Changes to a minibinder against the small, acid-soluble spore protein Tlp

The target was the small, acid-soluble spore protein Tlp from Bacillota.

Target sequence: MSSQKYSQPKPDDRSDNVEKLQDMVQNTIENIEESHETLQFASAEEREQIQSKNRRREESIQSMRNEIRDEAAARENGYQ

Starting binder sequence: SPELEREIALIKKLISKAMQLLGDELEKEVYNAPITGRTGKSIFEEFSRRIDEMHEFYANELMAIGVSEDDARQIAGETMLDGFEAWNQ

In silico complex, binder last:
Amino acid sequence: MSSQKYSQPKPDDRSDNVEKLQDMVQNTIENIEESHETLQFASAEEREQIQSKNRRREESIQSMRNEIRDEAAARENGYQ
Amino acid sequence: SPELEREIALIKKLISKAMQLLGDELEKEVYNAPITGRTGKSIFEEFSRRIDEMHEFYANELMAIGVSEDDARQIAGETMLDGFEAWNQ
């Protein structure tokens, strides 16, 4: 009977949360793909503004990833 | 201990920031897909793999400061999920 009792013995199982996260990523992709039809009618100026903002975001992302990597390395070396 | 709890909170803050960045990267990749030619399936597979790798990485960071393996995996997974939920909303 209830052999597929999802996570009853382990309500906070690691795999459950990671799987939920991956499901959310898939849903997010689908939601963005649906909105693409609306954006394909956006003016060239609007598309350029979005792309310019994304390029700046990419630069900020790279800088922050470097900071996170450096901080992680410092903690590993200096449990000081 | 209070020191361990502070260390855990710092790692969780880093996890949350990393999930905000992951969300921004995901949005960028999907938005640009018509230009780059990437498929949604390819993007999903990349980000799904990165999520697996991030979960292992952050669980290891938590274990390194003294958290048990079971707790480290649970904390990392919950914090990653919560962080992405916050980004998505």

All structures and binding outcomes described here were predicted by computation, and none was measured.

1. Changing binder His55 to Glu, in helix 2, left predicted binding about the same. Histidine lay against target Arg14 and Val18, whereas glutamate kept only Val18 and formed no salt bridge with the arginine. The starting design was retained.

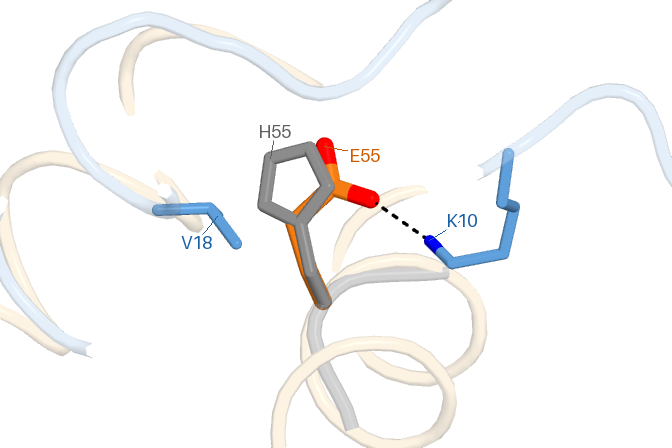
His55 to Glu, with the old side chain gray, the new one orange, and target Lys10 and Val18 blue. Dashes in these pictures mark polar contacts in a single prediction; the text goes by what most predictions agree on, which may be fewer bonds.

2. Binder Leu81 to Lys, in helix 3, was neither favored nor disfavored by the calculation. Lysine kept the leucine's contacts with target Asn17 and Lys20 but lost Leu21. Elsewhere, helix 1 gained contacts with target Ile68 and Glu71 and lost one with Met64. The change was not kept.

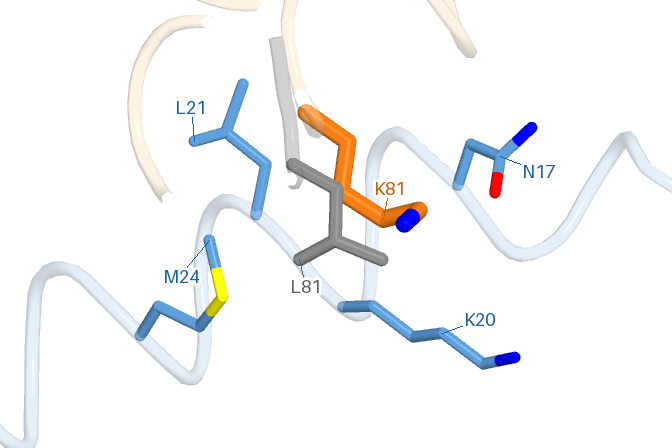
Leu81 to Lys beside target Asn17, Lys20, Leu21 and Met24.

3. Binder Pro34 to His, in helix 1, made little difference to predicted binding. Both residues rested on target His36, and histidine added a hydrogen bond to it. Binder Tyr31 lost its own contact with that residue, which may have offset the gain. Proline stayed.

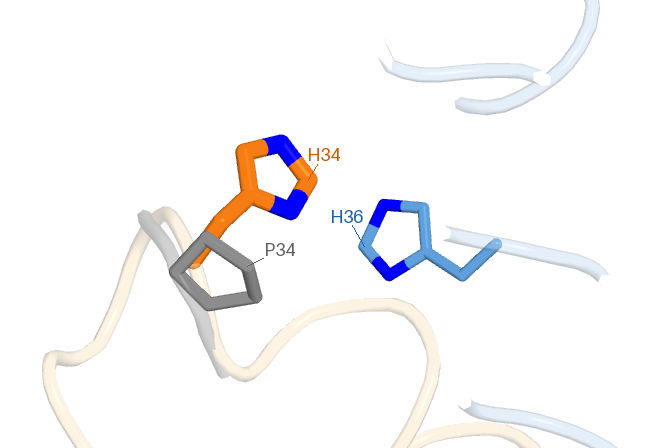
Pro34 to His next to target His36.

4. Binder Lys13 to Leu and Lys17 to Leu, made together in helix 1, were predicted to strengthen binding. Lys13 had no steady partner, while Leu13 met target Met64, Glu67 and Ile68. Position 17 extended its reach from target Met64 to Ile61 and Arg65 as well. The binder shifted, gaining a salt bridge from its Arg6 to target Glu71 and losing one from its Asp24 to target Arg57. Leucine probably suited this largely nonpolar stripe better than charged lysine, though neither change could be credited alone. Both were carried forward.

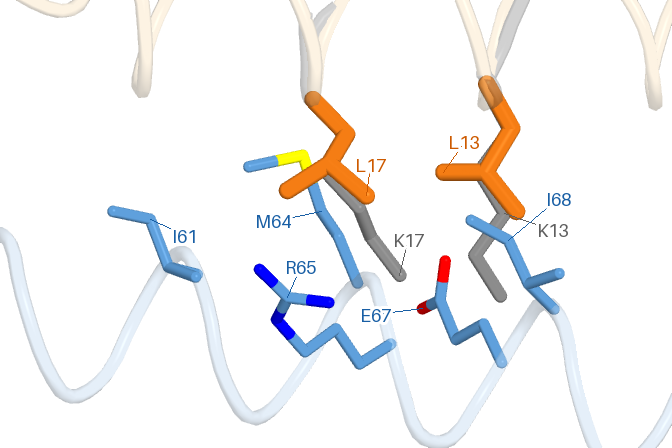
Lys13 to Leu and Lys17 to Leu with target Ile61, Met64, Arg65, Glu67 and Ile68.

5. Binder Asp24 to Thr in helix 1, with Phe44 to Trp in helix 2, left predicted binding level with the best design so far. Position 24 only grazed the target in either form. Phenylalanine had touched target Gln22 and Gln26, while tryptophan covered Val25, Gln26 and Ile29 and hydrogen bonded to the Gln22 backbone. The added contacts brought no net benefit, and neither change was kept.

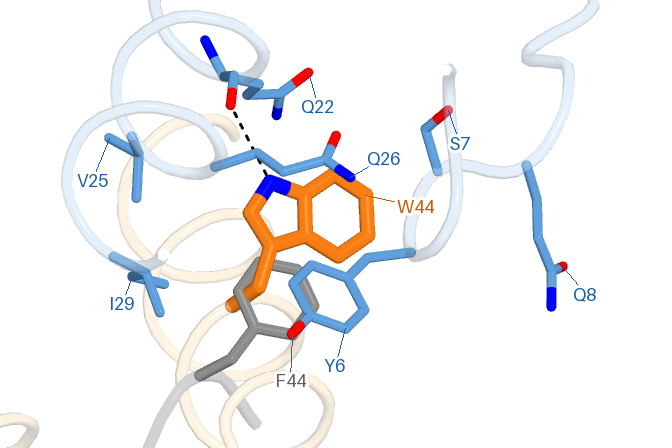
Phe44 to Trp among target Gln22, Val25, Gln26 and Ile29.

6. Binder Met80 to Trp and Leu81 to Gln, both in helix 3, were strongly disfavored by the calculation. Both original residues had leaned on target Leu21, and the leucine also reached Asn17 and Lys20. The altered binder could not be placed reliably, so its contacts were unknown. Added bulk, added polarity or both may have disrupted this patch. The pair was discarded.

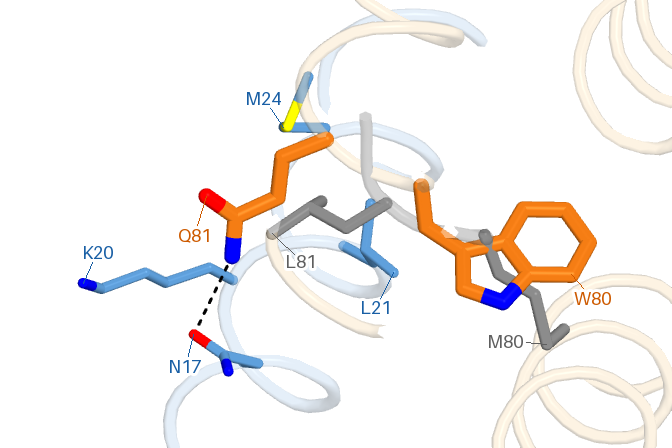
Met80 to Trp and Leu81 to Gln near target Asn17, Lys20, Leu21 and Met24.

7. Binder Phe44 to Leu was favored by the calculation. Leucine gave up target Gln22, kept Gln26 and gained the nonpolar Val25 and Ile29. Tryptophan had reached those residues too, so these contacts alone did not explain the gain. Shedding the aromatic ring may have let the binder settle differently: the backbone of its Ala86 and Trp87 now hydrogen bonded to target Arg56, and that of its Asn88 to target Lys53. Leu44 was carried forward.

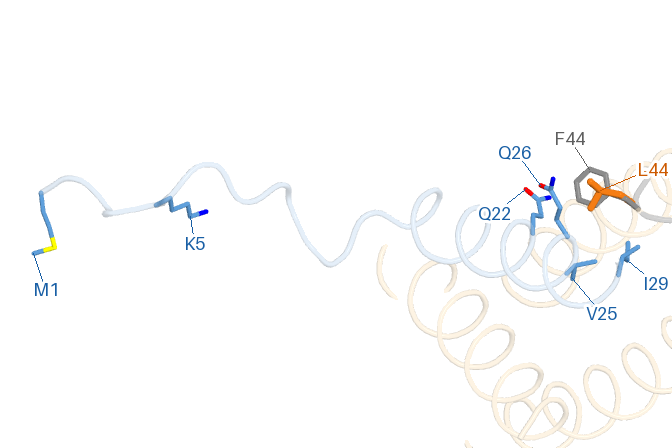
Phe44 to Leu with target Gln22, Val25, Gln26 and Ile29.

8. Binder Ile35 to Glu, in helix 1, was predicted to weaken binding greatly. Neither side chain had a steady target contact, yet the end of helix 3 lost its hydrogen bonds to target Lys53 and Arg56. The effect was presumably indirect, perhaps through the binder's own packing. Isoleucine was retained.

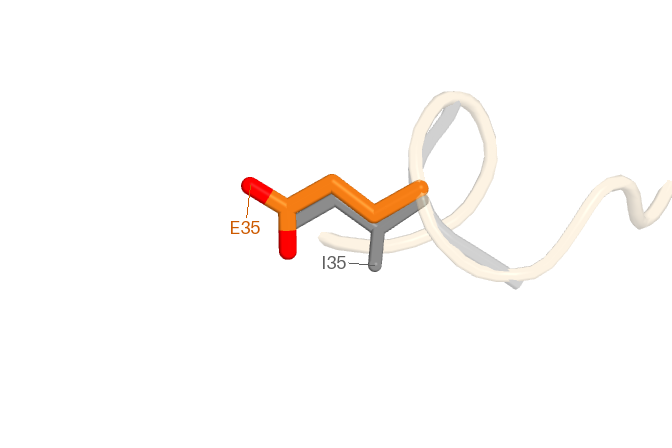
Ile35 to Glu, with no target residue near enough to be drawn.

9. The calculation strongly disfavored binder Leu10 to Lys, in helix 1. Leucine had only brushed target Glu71 and Arg75, while lysine put a positive charge near that arginine. Repulsion was a plausible cause, and binder Ala86 and Trp87 also lost their hydrogen bonds to target Arg56. The change was dropped.

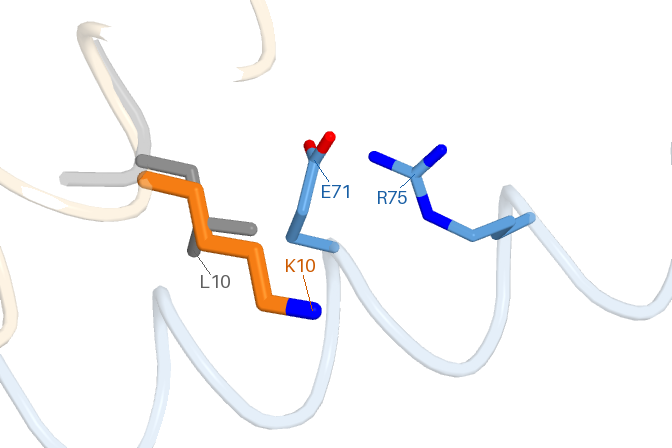
Leu10 to Lys near target Glu71 and Arg75.

10. Binder Gln20 to Phe, in helix 1, was predicted to strengthen binding. Glutamine had contacted target Ile61 and Met64, and phenylalanine kept both while adding Arg57 and Ser60. The ring probably covered more of the nonpolar surface already used by binder Leu13 and Leu17. This became the best design so far.

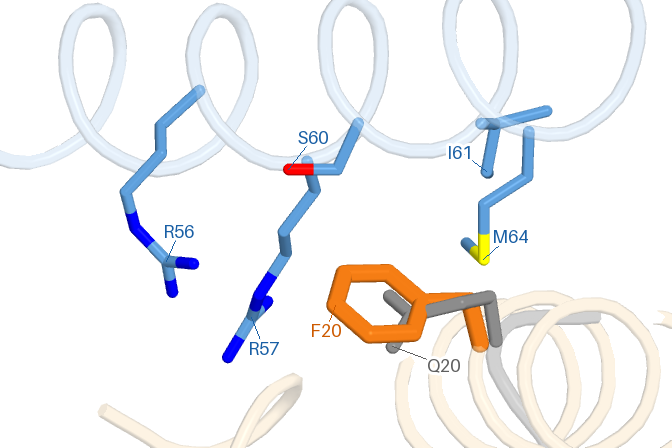
Gln20 to Phe beside target Arg57, Ser60, Ile61 and Met64.

11. Predicted binding was essentially unchanged by binder Glu7 to Asp, in helix 1. Both acids formed a salt bridge with target Arg75, suggesting that this pairing tolerated a shorter side chain. Glutamate stayed.

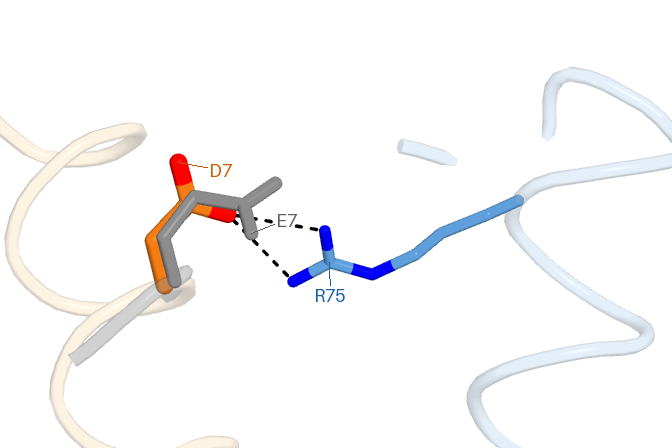
Glu7 to Asp next to target Arg75.

12. Binder Leu26 to Phe in helix 1, with Ala86 to Trp in helix 3, was predicted to weaken binding sharply. Phenylalanine touched target Val25, Thr28 and Ile29, as leucine had. Tryptophan kept the backbone hydrogen bond to target Arg56 and added contact with Met64. However, binder Val30 lost target Ile29, and binder Trp87 lost target Thr28. The larger side chains may have crowded their neighbors, though neither could be blamed alone. Both were discarded.

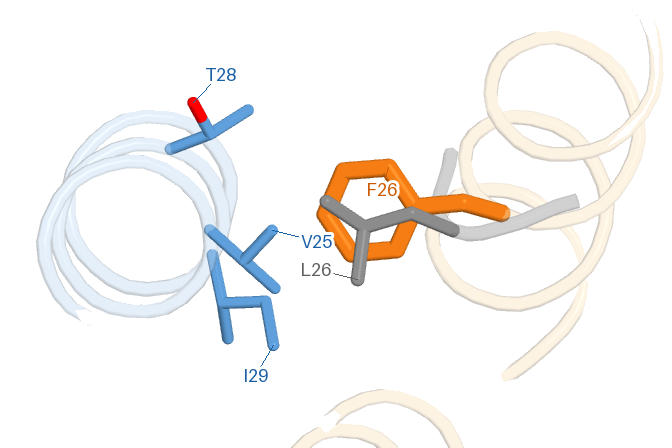
Leu26 to Phe against target Val25, Thr28 and Ile29.

13. The calculation was indifferent to binder Ser48 to Glu, in helix 2. Each residue lay against target Gln22 and hydrogen bonded to it through the binder backbone, an interaction that needs no particular side chain. Serine was retained.

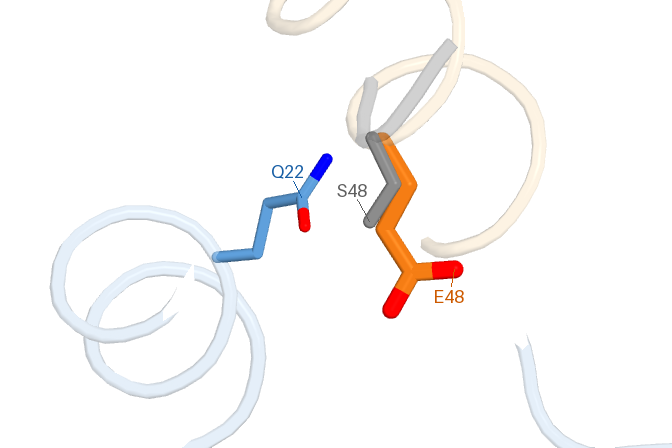
Ser48 to Glu beside target Gln22.

14. Binder Gly40 to Arg, in helix 2, had no clear effect on predicted binding. Glycine had scarcely reached target Ile29 and Glu33, whereas arginine lay on Ile29 and formed salt bridges with Glu30 and Glu33. The cost of ordering a long side chain and removing water from the charges may have cancelled the benefit. The change was not kept.

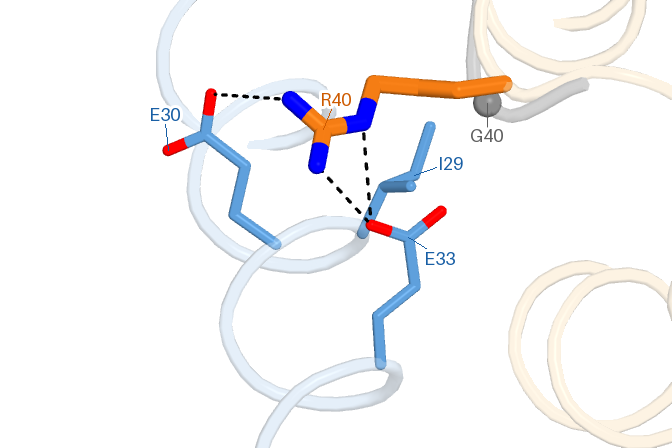
Gly40 to Arg with target Ile29, Glu30 and Glu33.

15. Binder Leu44 to Ala left predicted binding about where it was. Alanine lost target Val25 and only grazed Gln26 and Ile29, while binder Gln74 gained contact with target Arg14. This suggested that the gain in design 7 owed more to removing the ring than to leucine's own packing. Leucine stayed.

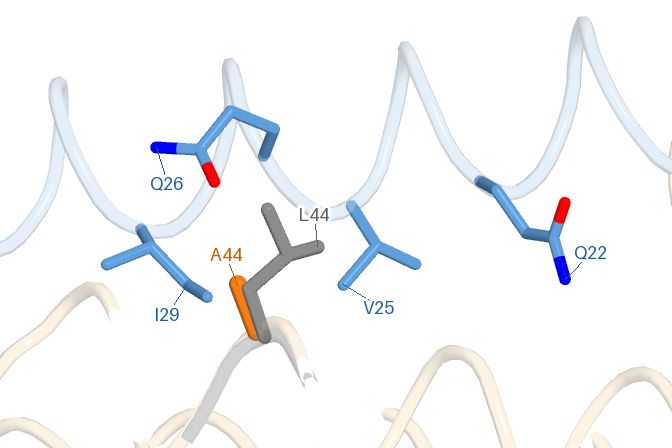
Leu44 to Ala near target Gln22, Val25, Gln26 and Ile29.

16. Binder His55 to Gln was neither favored nor disfavored by the calculation. Like glutamate earlier, glutamine kept target Val18 and lost Arg14, so the arginine contact appeared dispensable. Binder Trp87 also lost its hydrogen bond to target Arg56 at no evident cost. Histidine was retained.

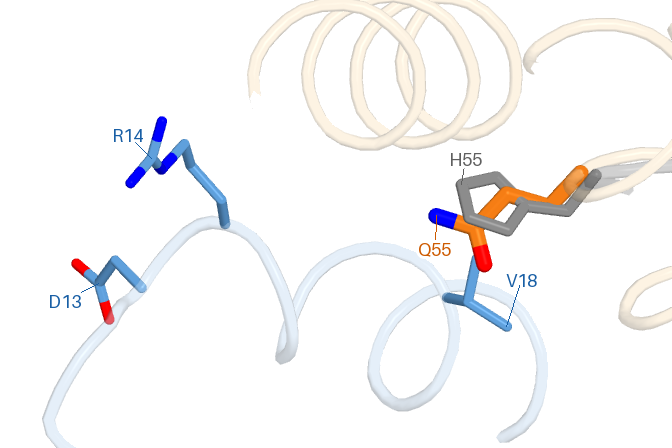
His55 to Gln with target Asp13, Arg14 and Val18.

17. Binder Ile43 to Thr, in helix 2, made no appreciable difference to predicted binding. Threonine sat against target Ile29, which isoleucine had only skimmed, but the fuller contact brought no advantage. The change was not kept.

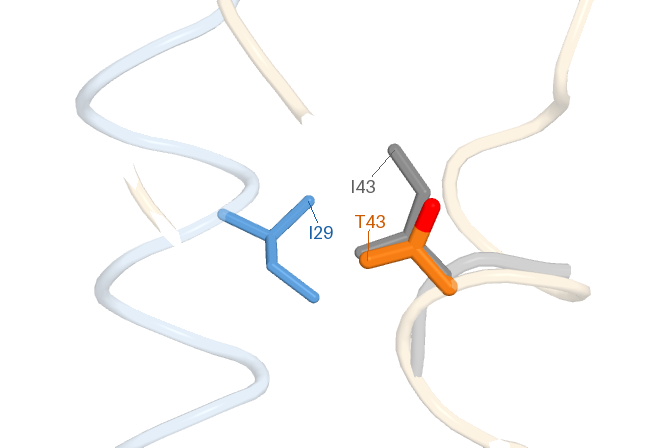
Ile43 to Thr next to target Ile29.

The best design overall was design 10, which carried Lys13 to Leu, Lys17 to Leu, Gln20 to Phe and Phe44 to Leu. The calculation strongly favored it over the starting design, and its interface was predicted with confidence.

Final binder sequence: SPELEREIALIKLLISLAMFLLGDELEKEVYNAPITGRTGKSILEEFSRRIDEMHEFYANELMAIGVSEDDARQIAGETMLDGFEAWNQ

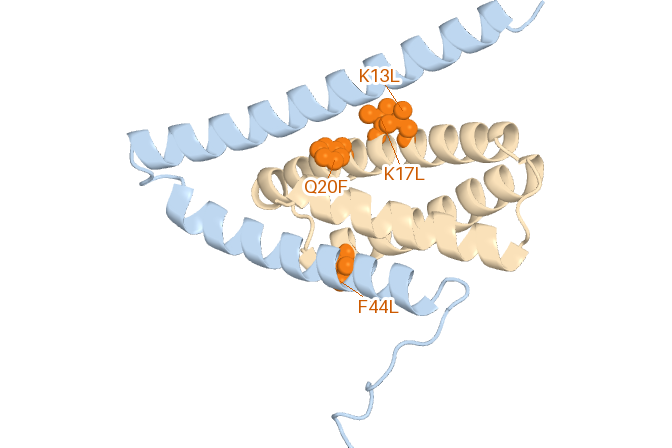
The final complex, with the target pale blue, the binder pale orange and the side chains that differ from the start as orange spheres.

The predictions favored nonpolar coverage of target Ile61, Met64 and Ile68, supplied by the leucine pair at binder positions 13 and 17 and phenylalanine at 20. A second patch, spanning target Leu21, Met24, Val25, Thr28, Ile29 and Ile32, was covered by hydrophobic binder residues including Leu26, Val30, Met80, Leu81 and Phe84. At binder position 44, leucine was preferred to phenylalanine, and alanine did about as well as leucine. Around these patches, the favored design kept acids at binder positions 7 and 27, facing target Arg75 and Arg57, and backbone hydrogen bonds from the end of helix 3 to target Lys53 and Arg56.

The predictions argued against lysine at binder position 10, near target Arg75, and against glutamate at binder position 35, even though it had no steady target contact. They also disfavored the binder combinations of Trp80 with Gln81 and Phe26 with Trp86. Extra hydrogen bonds or salt bridges from binder positions 34 and 40 were tolerated but brought no predicted gain.